The surface this antibody covers is a patch of short helices and loops, with aromatic and aliphatic side chains lying beside a lysine and an arginine. It belongs to a repressor from Enterobacterales.

Target sequence: MYKEDAIKFFGSKSKLAAAANVSRPSVTRWGKIIPKLRAMELAALTNGALQYEAGLYAAQDNGGTEEELNHENQSSD

Starting antibody Fv: VH: EVQLLESGGGLVQPGGSLRLSCAASGFTFDDYDMNWVRQAPGKGLEWVSSINSDEGPTYYADSLKGRFTISRDNSKNTLYLQMNSLRAEDTAVYYCAREDSLSLDIWGQGTLVTVSS VL: QSVLTQPPSASGTPGQRVTISCTGTSSDVGIINFISWYQQLPGTAPKLLIYGVNNRPSGVPNRFSGSKSGTSASLAISGLRSEDFADYYCGTLIFVTQAMVFGGGTRLEIK

This is the structural model for those sequences.
């Protein structure tokens, strides 16, 4: 799930943060791709209108990708 | 304290225009999407328009497109609604509302617009 | 035709529990997952009671609660008080259009 697509779907960064139950600074710290757990939750909440795309997260199997998956903030949010 | 205060309502003839203002205080206005919601006498709530926090995208109820224009001035902490070509069915209390958590968490007290001959 | 349908009225006696329903009829995705509830006391502006189905803003008593099932959301008010006489609206954001929509409102009478 691309962060830019989710922002466009919800209408703003603030709306995405609210839907994902995280702070706005957490959304800002996300990279190009939304963290896997949040992407799965958002896909479920939107009944699949935002797609969780498993292929975007497969790179964590040492497949070697140019775009690292964003890790959620190590600190509790 | 967090406050929204609407002004600019009044009596206007059909086909006339009014500009509503909403003064925000007690919070960082630039961080919030803002909305106008109206309520005709004895009726329910009707969403009118919204504007994103960055003075960017605007959205309107389908029945109002082309007649109303939402805007904001973040340097003045003020939301606006320009209403043109007013009709009797536009008679309502107009509320300014702050959007947070996909809901309208702070409301003004409203300003009455009466469209009558 | 409203996207969100509420009964026009409800009633209860002091100390009782009442529920107010809000039923979605739209094919818009996730509409019930993001329901909010508003209380409007006579002659006043609406006030947010519940957001995101079941979350209470700070200052809202825990006798107000929300839930969902299927295409419906519910506001529950326990320990009814005379001050709960108000109109209650459900609302949600339709993400496809960015339009906020409200139910028709439910007037709660306290006997």
């Amino acid at each position: 799930m691309y962060k830019e697509d989710a922002i466009k779907f919800f209408g703003s960064k603030s709306k995405l943060a609210a839907a994902a139950n995280v702070s706005r600074p957490s959304v800002t710290r996300w990279g190009k791709i939304i963290p896997k757990l949040r992407a799965m939750e958002l896909a479920a909440l939107t009944n699949g209108a935002l797609q969780y795309e498993a292929g975007l997260y497969a790179a964590q199997d040492n497949g070697g990708t140019e775009e690292e998956l964003n890790h959620e903030n190590q600190s509790s949010d | 304290e967090v406050q929204l205060l609407e002004s600019g309502g009044g009596l206007v003839q059909p086909g006339g225009s009014l500009r509503l203002s909403c003064a925000a205080s007690g919070f960082t206005f630039d961080d919030y999407d803002m909305n106008w919601v109206r309520q005709a006498p004895g009726k329910g709530l009707e969403w009118v328009s919204s504007i994103n926090s960055d003075e960017g995208p605007t959205y309107y109820a389908d029945s109002l497109k082309g007649r109303f224009t939402i805007s904001r001035d973040n340097s003045k902490n003020t939301l606006y609604l320009q209403m043109n070509s007013l009709r009797a069915e536009d008679t309502a209390v107009y509320y300014c509302a702050r959007e947070d958590s996909l809901s309208l968490d702070i409301w003004g007290q409203g300003t009455l617009v009466t469209v009558s001959s | 035709q409203s996207v969100l349908t509420q009964p026009p009225s409800a009633s209860g006696t002091p100390g009782q529990r009442v529920t107010i329903s809000c039923t979605g009829t739209s094919s818009d995705v996730g509409i019930i997952n993001f329901i909010s509830w508003y209380q409007q006391l006579p002659g006043t502006a609406p006030k947010l009671l519940i957001y995101g189905v079941n979350n209470r803003p700070s200052g809202v008593p825990n006798r107000f609660s929300g839930s969902k099932s299927g295409t419906s959301a519910s506001l529950a008010i326990s320990g009814l008080r005379s001050e709960d006489f108000a109109d209650y609206y459900c609302g949600t954001l339709i993400f496809v259009t960015q339009a906020m929509v409200f139910g028709g409102g439910t007037r709660l009478e306290i006997k």

Every structure and binding change here is a computer prediction, not an observation. Antibody residues are marked heavy or light and numbered sequentially along each chain. Each candidate is compared with the parent, the best design so far.

With heavy aspartate 31 changed to arginine and light phenylalanine 34 to glutamine, how does the candidate compare with the parent? It is predicted to bind worse. Heavy Asp31 forms a salt bridge with target Arg24, whereas arginine only grazes target Ser14. Light Phe34 rests against target Ala19 and Leu45, and glutamine keeps only the leucine. Like charges, thinner packing or both could be responsible.

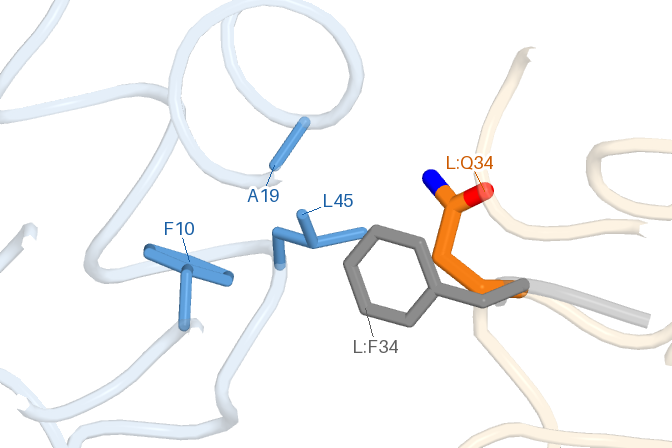
Light phenylalanine 34 (gray) to glutamine (orange), with target Phe10, Ala19 and Leu45 (blue). Throughout, dashed lines are the polar contacts of just the one model drawn; the discussion ignores those that don't recur across predictions.

Do heavy aspartate 31 to alanine and light glutamine 98 to histidine leave binding intact? Yes, predicted binding is essentially untouched, and the parent stays. Alanine gives up target Arg24. Light Gln98 hydrogen-bonds to the backbone of target Phe9 and Phe10, while histidine bonds to that of Lys8 and Phe9 and leans on Gly11. The mutations may be harmless or may cancel out.

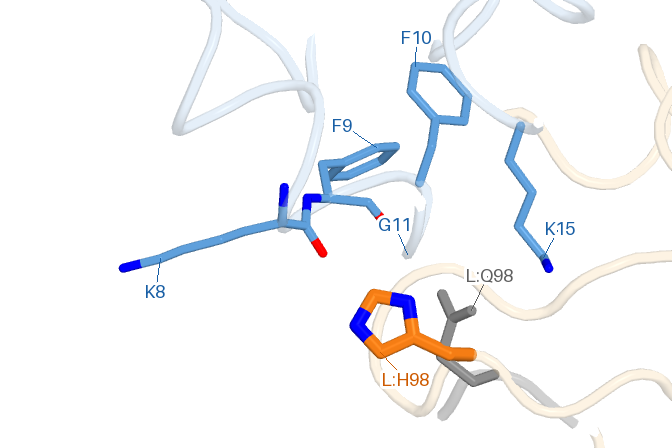
Light glutamine 98 to histidine, with target Lys8, Phe9, Phe10 and Gly11.

Say we mutate light phenylalanine 95 to serine: gain, loss or no real change? A predicted loss. The ring lies against target Phe9 and Phe10, but serine scarcely reaches Phe9. Contacts shift elsewhere, including a new hydrogen bond from heavy Tyr59 to target Gly11, apparently without making up for the hydrophobic packing.

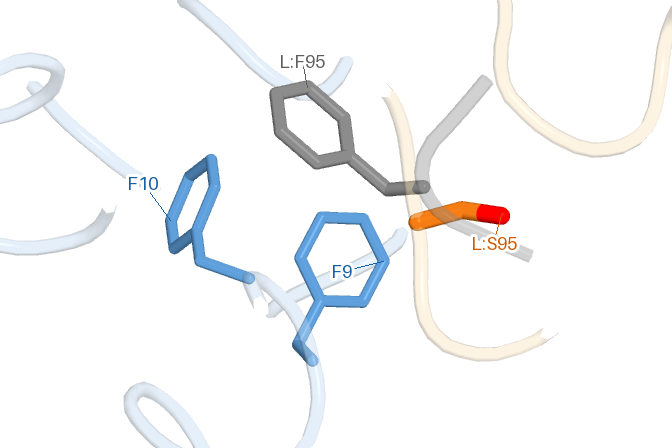
Light phenylalanine 95 to serine, with target Phe9 and Phe10.

Briefly, what does light phenylalanine 95 to isoleucine do to binding? The model says it impairs it. Isoleucine still meets target Phe9 and Phe10, which suggests that a flat aromatic ring fits them better than a smaller, branched side chain.

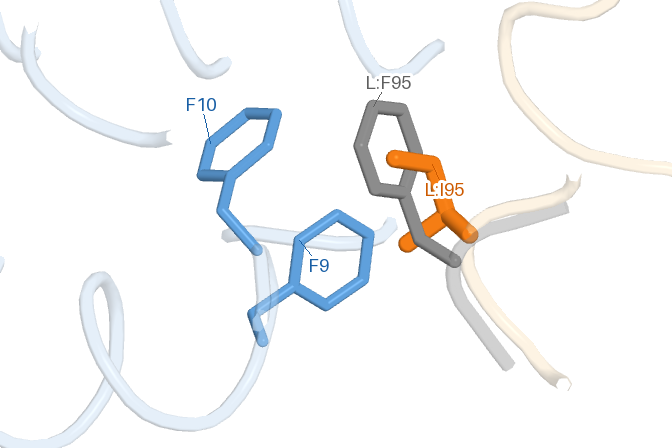
Light phenylalanine 95 to isoleucine, with target Phe9 and Phe10.

Up, down or flat: where does heavy aspartate 31 to asparagine send predicted binding? Flat. The neutral amide loses the salt bridge to target Arg24 and finds no lasting partner. That bridge seems to be worth little, perhaps because water competes for both charges.

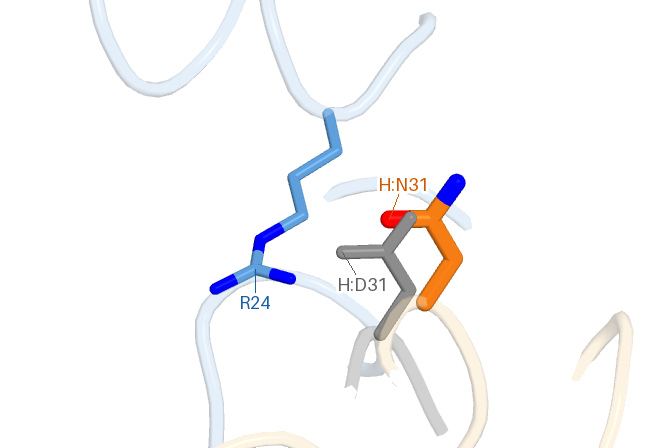
Heavy aspartate 31 to asparagine, with target Arg24.

Does heavy aspartate 31 to glutamate outperform the parent? No, they are predicted to bind alike. Glutamate keeps the charge but only brushes target Ser14 and Arg24, another sign that close pairing here is dispensable.

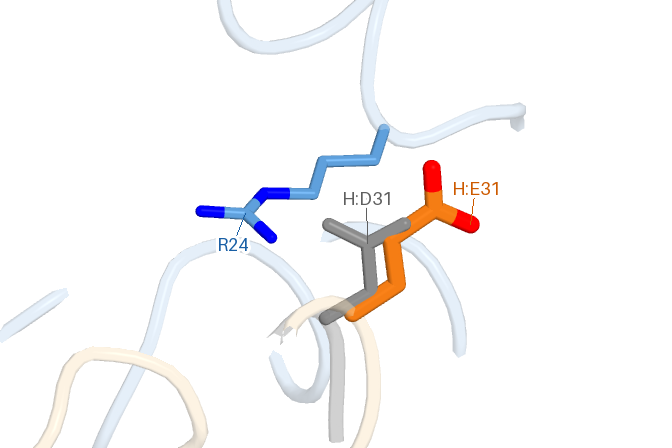
Heavy aspartate 31 to glutamate, with target Arg24.

Following heavy serine 103 to valine, how does binding compare? It is computed to be worse. Neither residue holds on to the target, so the contacts offer no explanation. Possibly the branched valine disturbs the heavy CDR3 loop.

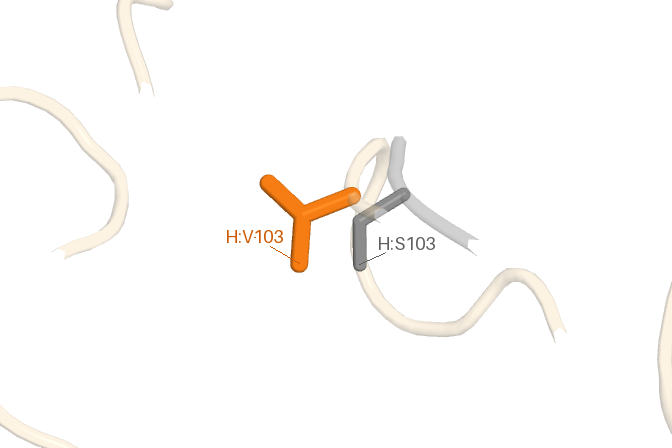
Heavy serine 103 to valine, with no target residue close enough to draw.

Does binding survive heavy aspartate 31 to glutamine plus heavy leucine 102 to valine unharmed? No, modelled binding is impaired. Glutamine retains just a backbone hydrogen bond to target Arg24. Heavy Leu102 spans target Lys15, Ala18 and Ala19, while the shorter valine reaches only Lys15, and two light-chain contacts also disappear. The tolerance of heavy position 31 casts suspicion on valine, but this pair cannot settle it.

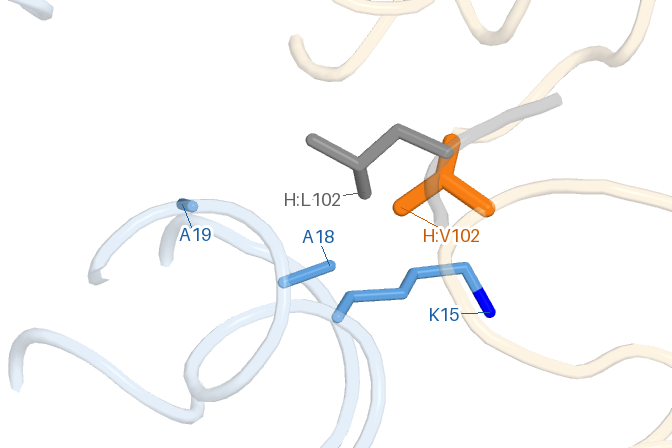
Heavy leucine 102 to valine, with target Lys15, Ala18 and Ala19.

Suppose we change light isoleucine 31 to valine: gain, loss or neither? No real change is predicted. Neither side chain steadily engages the target, so trimming one carbon has little to disrupt.

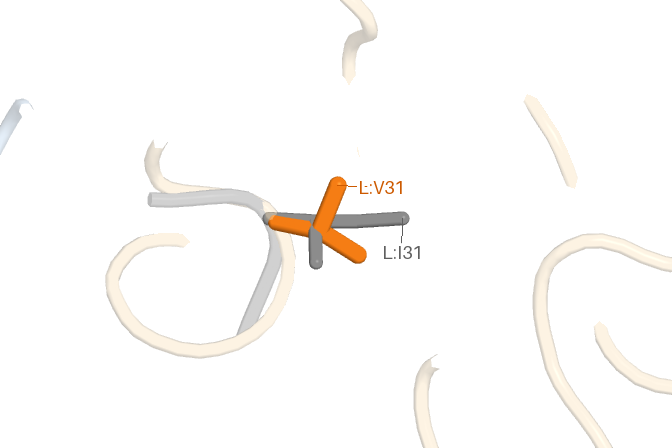
Light isoleucine 31 to valine, with no target residue in range.

In short, heavy leucine 102 to aspartate and binding? It is predicted to impair it severely. No reliable bound structure emerges, so the new contacts are unknown. Leucine covers target Ala18, Ala19 and Lys15, and burying a carboxylate there is probably costly, even near a lysine.

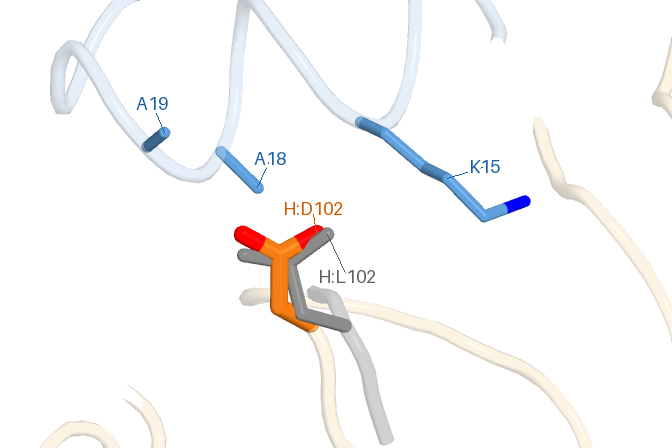
Heavy leucine 102 to aspartate, with target Lys15, Ala18 and Ala19.

Is binding up, down or flat with light phenylalanine 95 to valine? Down, by the prediction. Valine still touches target Phe9 and Phe10, and light Phe34 now reaches target Phe10 too. As with isoleucine, being hydrophobic does not seem to be enough.

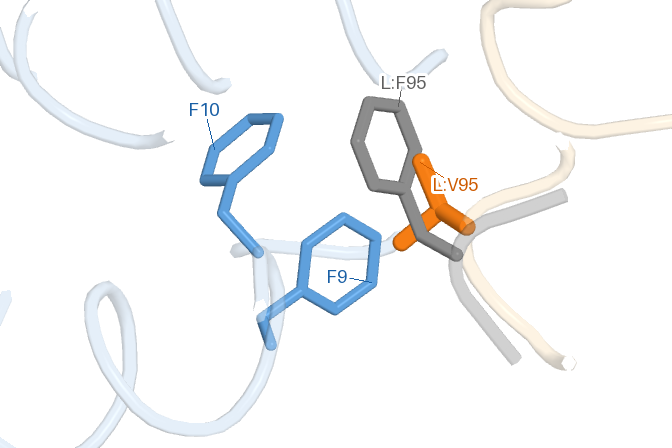
Light phenylalanine 95 to valine, with target Phe9 and Phe10.

Does a candidate with heavy proline 57 to lysine and heavy aspartate 100 to lysine beat the parent? Yes, it is predicted to bind better, and it becomes the new parent. Neither position makes steady target contact, before or after. Elsewhere, heavy Asp54 gains a hydrogen bond to target Ser14 and a salt bridge to Arg24, light Gln98 settles against target Lys15, and heavy Asp33 loses its bond to target Ser12. The benefit looks indirect and cannot be assigned to either lysine alone.

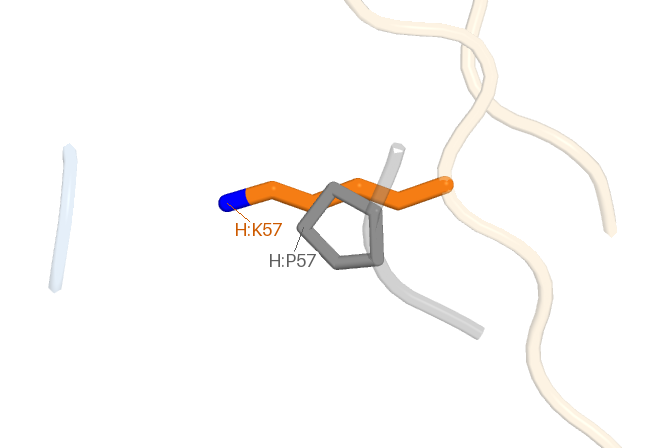
Heavy proline 57 to lysine, with no target residue near enough to show.

After light proline 57 to alanine, how does the candidate compare? It is expected to bind comparably and is not kept. Neither residue engages the target. Light Phe34 picks up target Phe10 while light Val29 lets go of target Ala49, possibly an even trade.

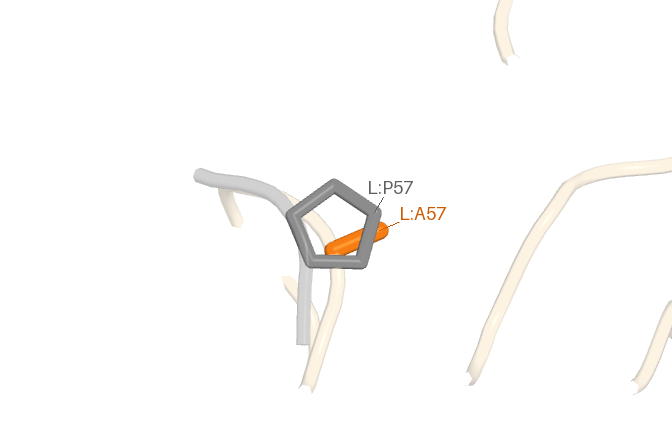
Light proline 57 to alanine, with no target residue in range.

Does light phenylalanine 95 to aspartate leave binding intact? No, predicted binding weakens. The packing against target Phe9 and Phe10 vanishes at this position, and several other contacts rearrange. A small, charged group is presumably a poor partner for two nonpolar rings.

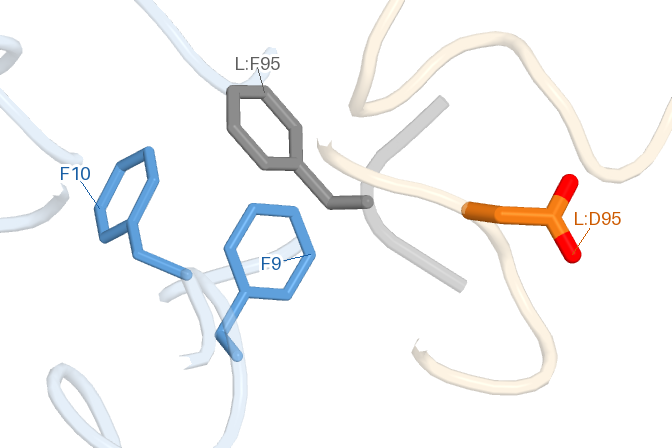
Light phenylalanine 95 to aspartate, with target Phe9 and Phe10.

Say we take light glycine 30 to valine: gain, loss or no change? A predicted gain, and it is carried forward. Glycine skims target Leu45, Thr46 and Asn47, while valine has no lasting contact of its own. However, light Ile31 now nestles against target Phe9 and Thr46, and light Asn33 hydrogen-bonds to target Asn47, although light-chain contacts with target Ala19 and Ala49 lapse. Replacing flexible glycine may favor a loop shape that presents its neighbors better.

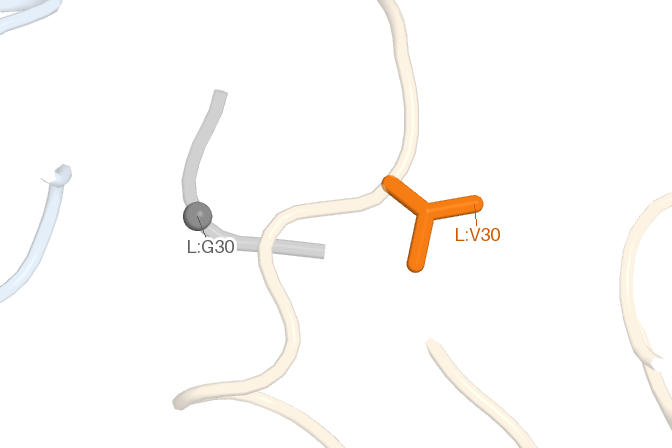
Light glycine 30 to valine, with the old binder overlaid on the new pose and no target residue in range.

Briefly, how does heavy asparagine 52 to tyrosine affect binding? It improves it in the model, and tyrosine joins the parent. In the outgoing parent, asparagine only grazes target Gly11, Ser12 and Lys15. The ring presses against Gly11 and Lys15, plausibly filling the room that glycine leaves open. Heavy Lys57 also gains a hydrogen bond to the backbone of target Gly11, while light Leu93 and Gln98 release target Lys15.

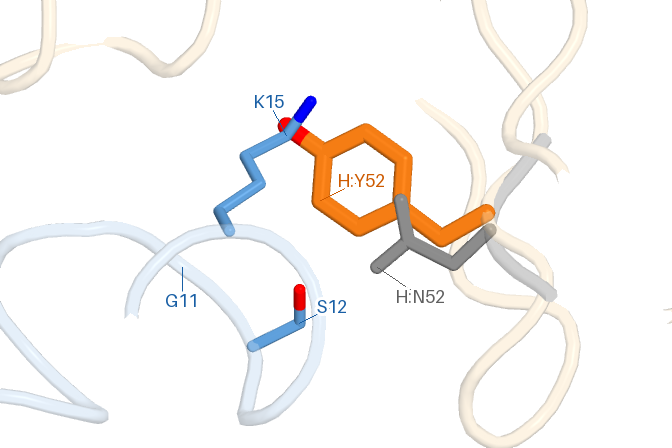
Heavy asparagine 52 to tyrosine, with target Gly11, Ser12 and Lys15.

Up, down or flat for light valine 96 to lysine? Predicted binding is flat, so valine stays. Neither residue has a steady target partner, which probably explains why a charge is tolerated right beside light Phe95.

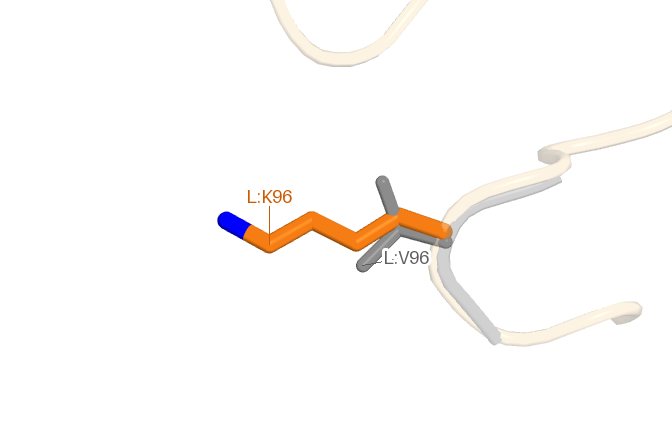
Light valine 96 to lysine, with no target residue close enough to draw.

Do heavy serine 53 to leucine and light methionine 100 to tryptophan together outperform the parent? No, their computed binding is similar, and the parent stands. Leucine swaps serine's hydrogen bonds to target Ser14 and Arg24 for packing against the same residues, while light position 100 stays out of contact. Elsewhere, the light chain regains packing on target Ala19 and Lys15, and heavy Asp54 loses a bond to the backbone of target Lys13. These changes may balance.

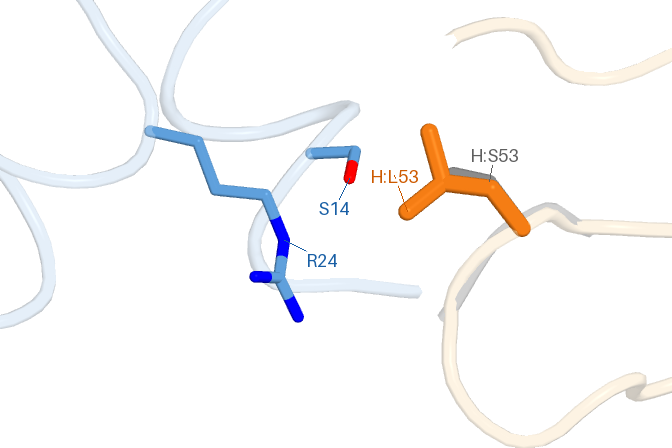
Heavy serine 53 to leucine, with target Ser14 and Arg24.

The best design therefore carries heavy asparagine 52 to tyrosine, heavy proline 57 to lysine, heavy aspartate 100 to lysine and light glycine 30 to valine. It is predicted to bind far better than the start, with a confidently modelled interface.

Final antibody Fv: VH: EVQLLESGGGLVQPGGSLRLSCAASGFTFDDYDMNWVRQAPGKGLEWVSSIYSDEGKTYYADSLKGRFTISRDNSKNTLYLQMNSLRAEDTAVYYCAREKSLSLDIWGQGTLVTVSS VL: QSVLTQPPSASGTPGQRVTISCTGTSSDVVIINFISWYQQLPGTAPKLLIYGVNNRPSGVPNRFSGSKSGTSASLAISGLRSEDFADYYCGTLIFVTQAMVFGGGTRLEIK

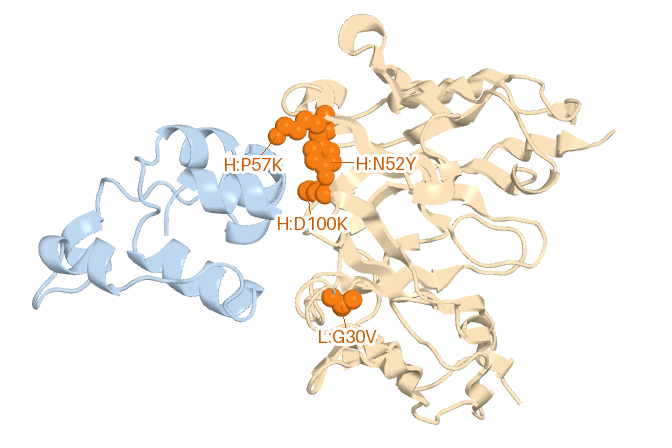
The final complex, with the target pale blue, the antibody pale orange and mutated side chains as orange spheres.

So what does this target want? The predictions favor two hydrophobic anchors: an aromatic ring at light 95 against target Phe9 and Phe10, and leucine at heavy 102 across target Lys15, Ala18 and Ala19. Target Lys15 also pairs with heavy Asp33 and Glu99, and suits a tyrosine alongside it at heavy 52. Polar heavy Ser53 and Asp54 meet target Ser14 and Arg24, while light Ile31, Asn33 and Phe34 cover the target around Leu45 and Thr46. Valine at light 30 and the paired lysines at heavy 57 and 100 are favored too, apparently by positioning other residues.

The predictions leave room for variation at heavy 31 and light 96. They argue against smaller aliphatic, polar or acidic replacements for light Phe95, against valine at heavy 103, and most strongly against aspartate at heavy 102.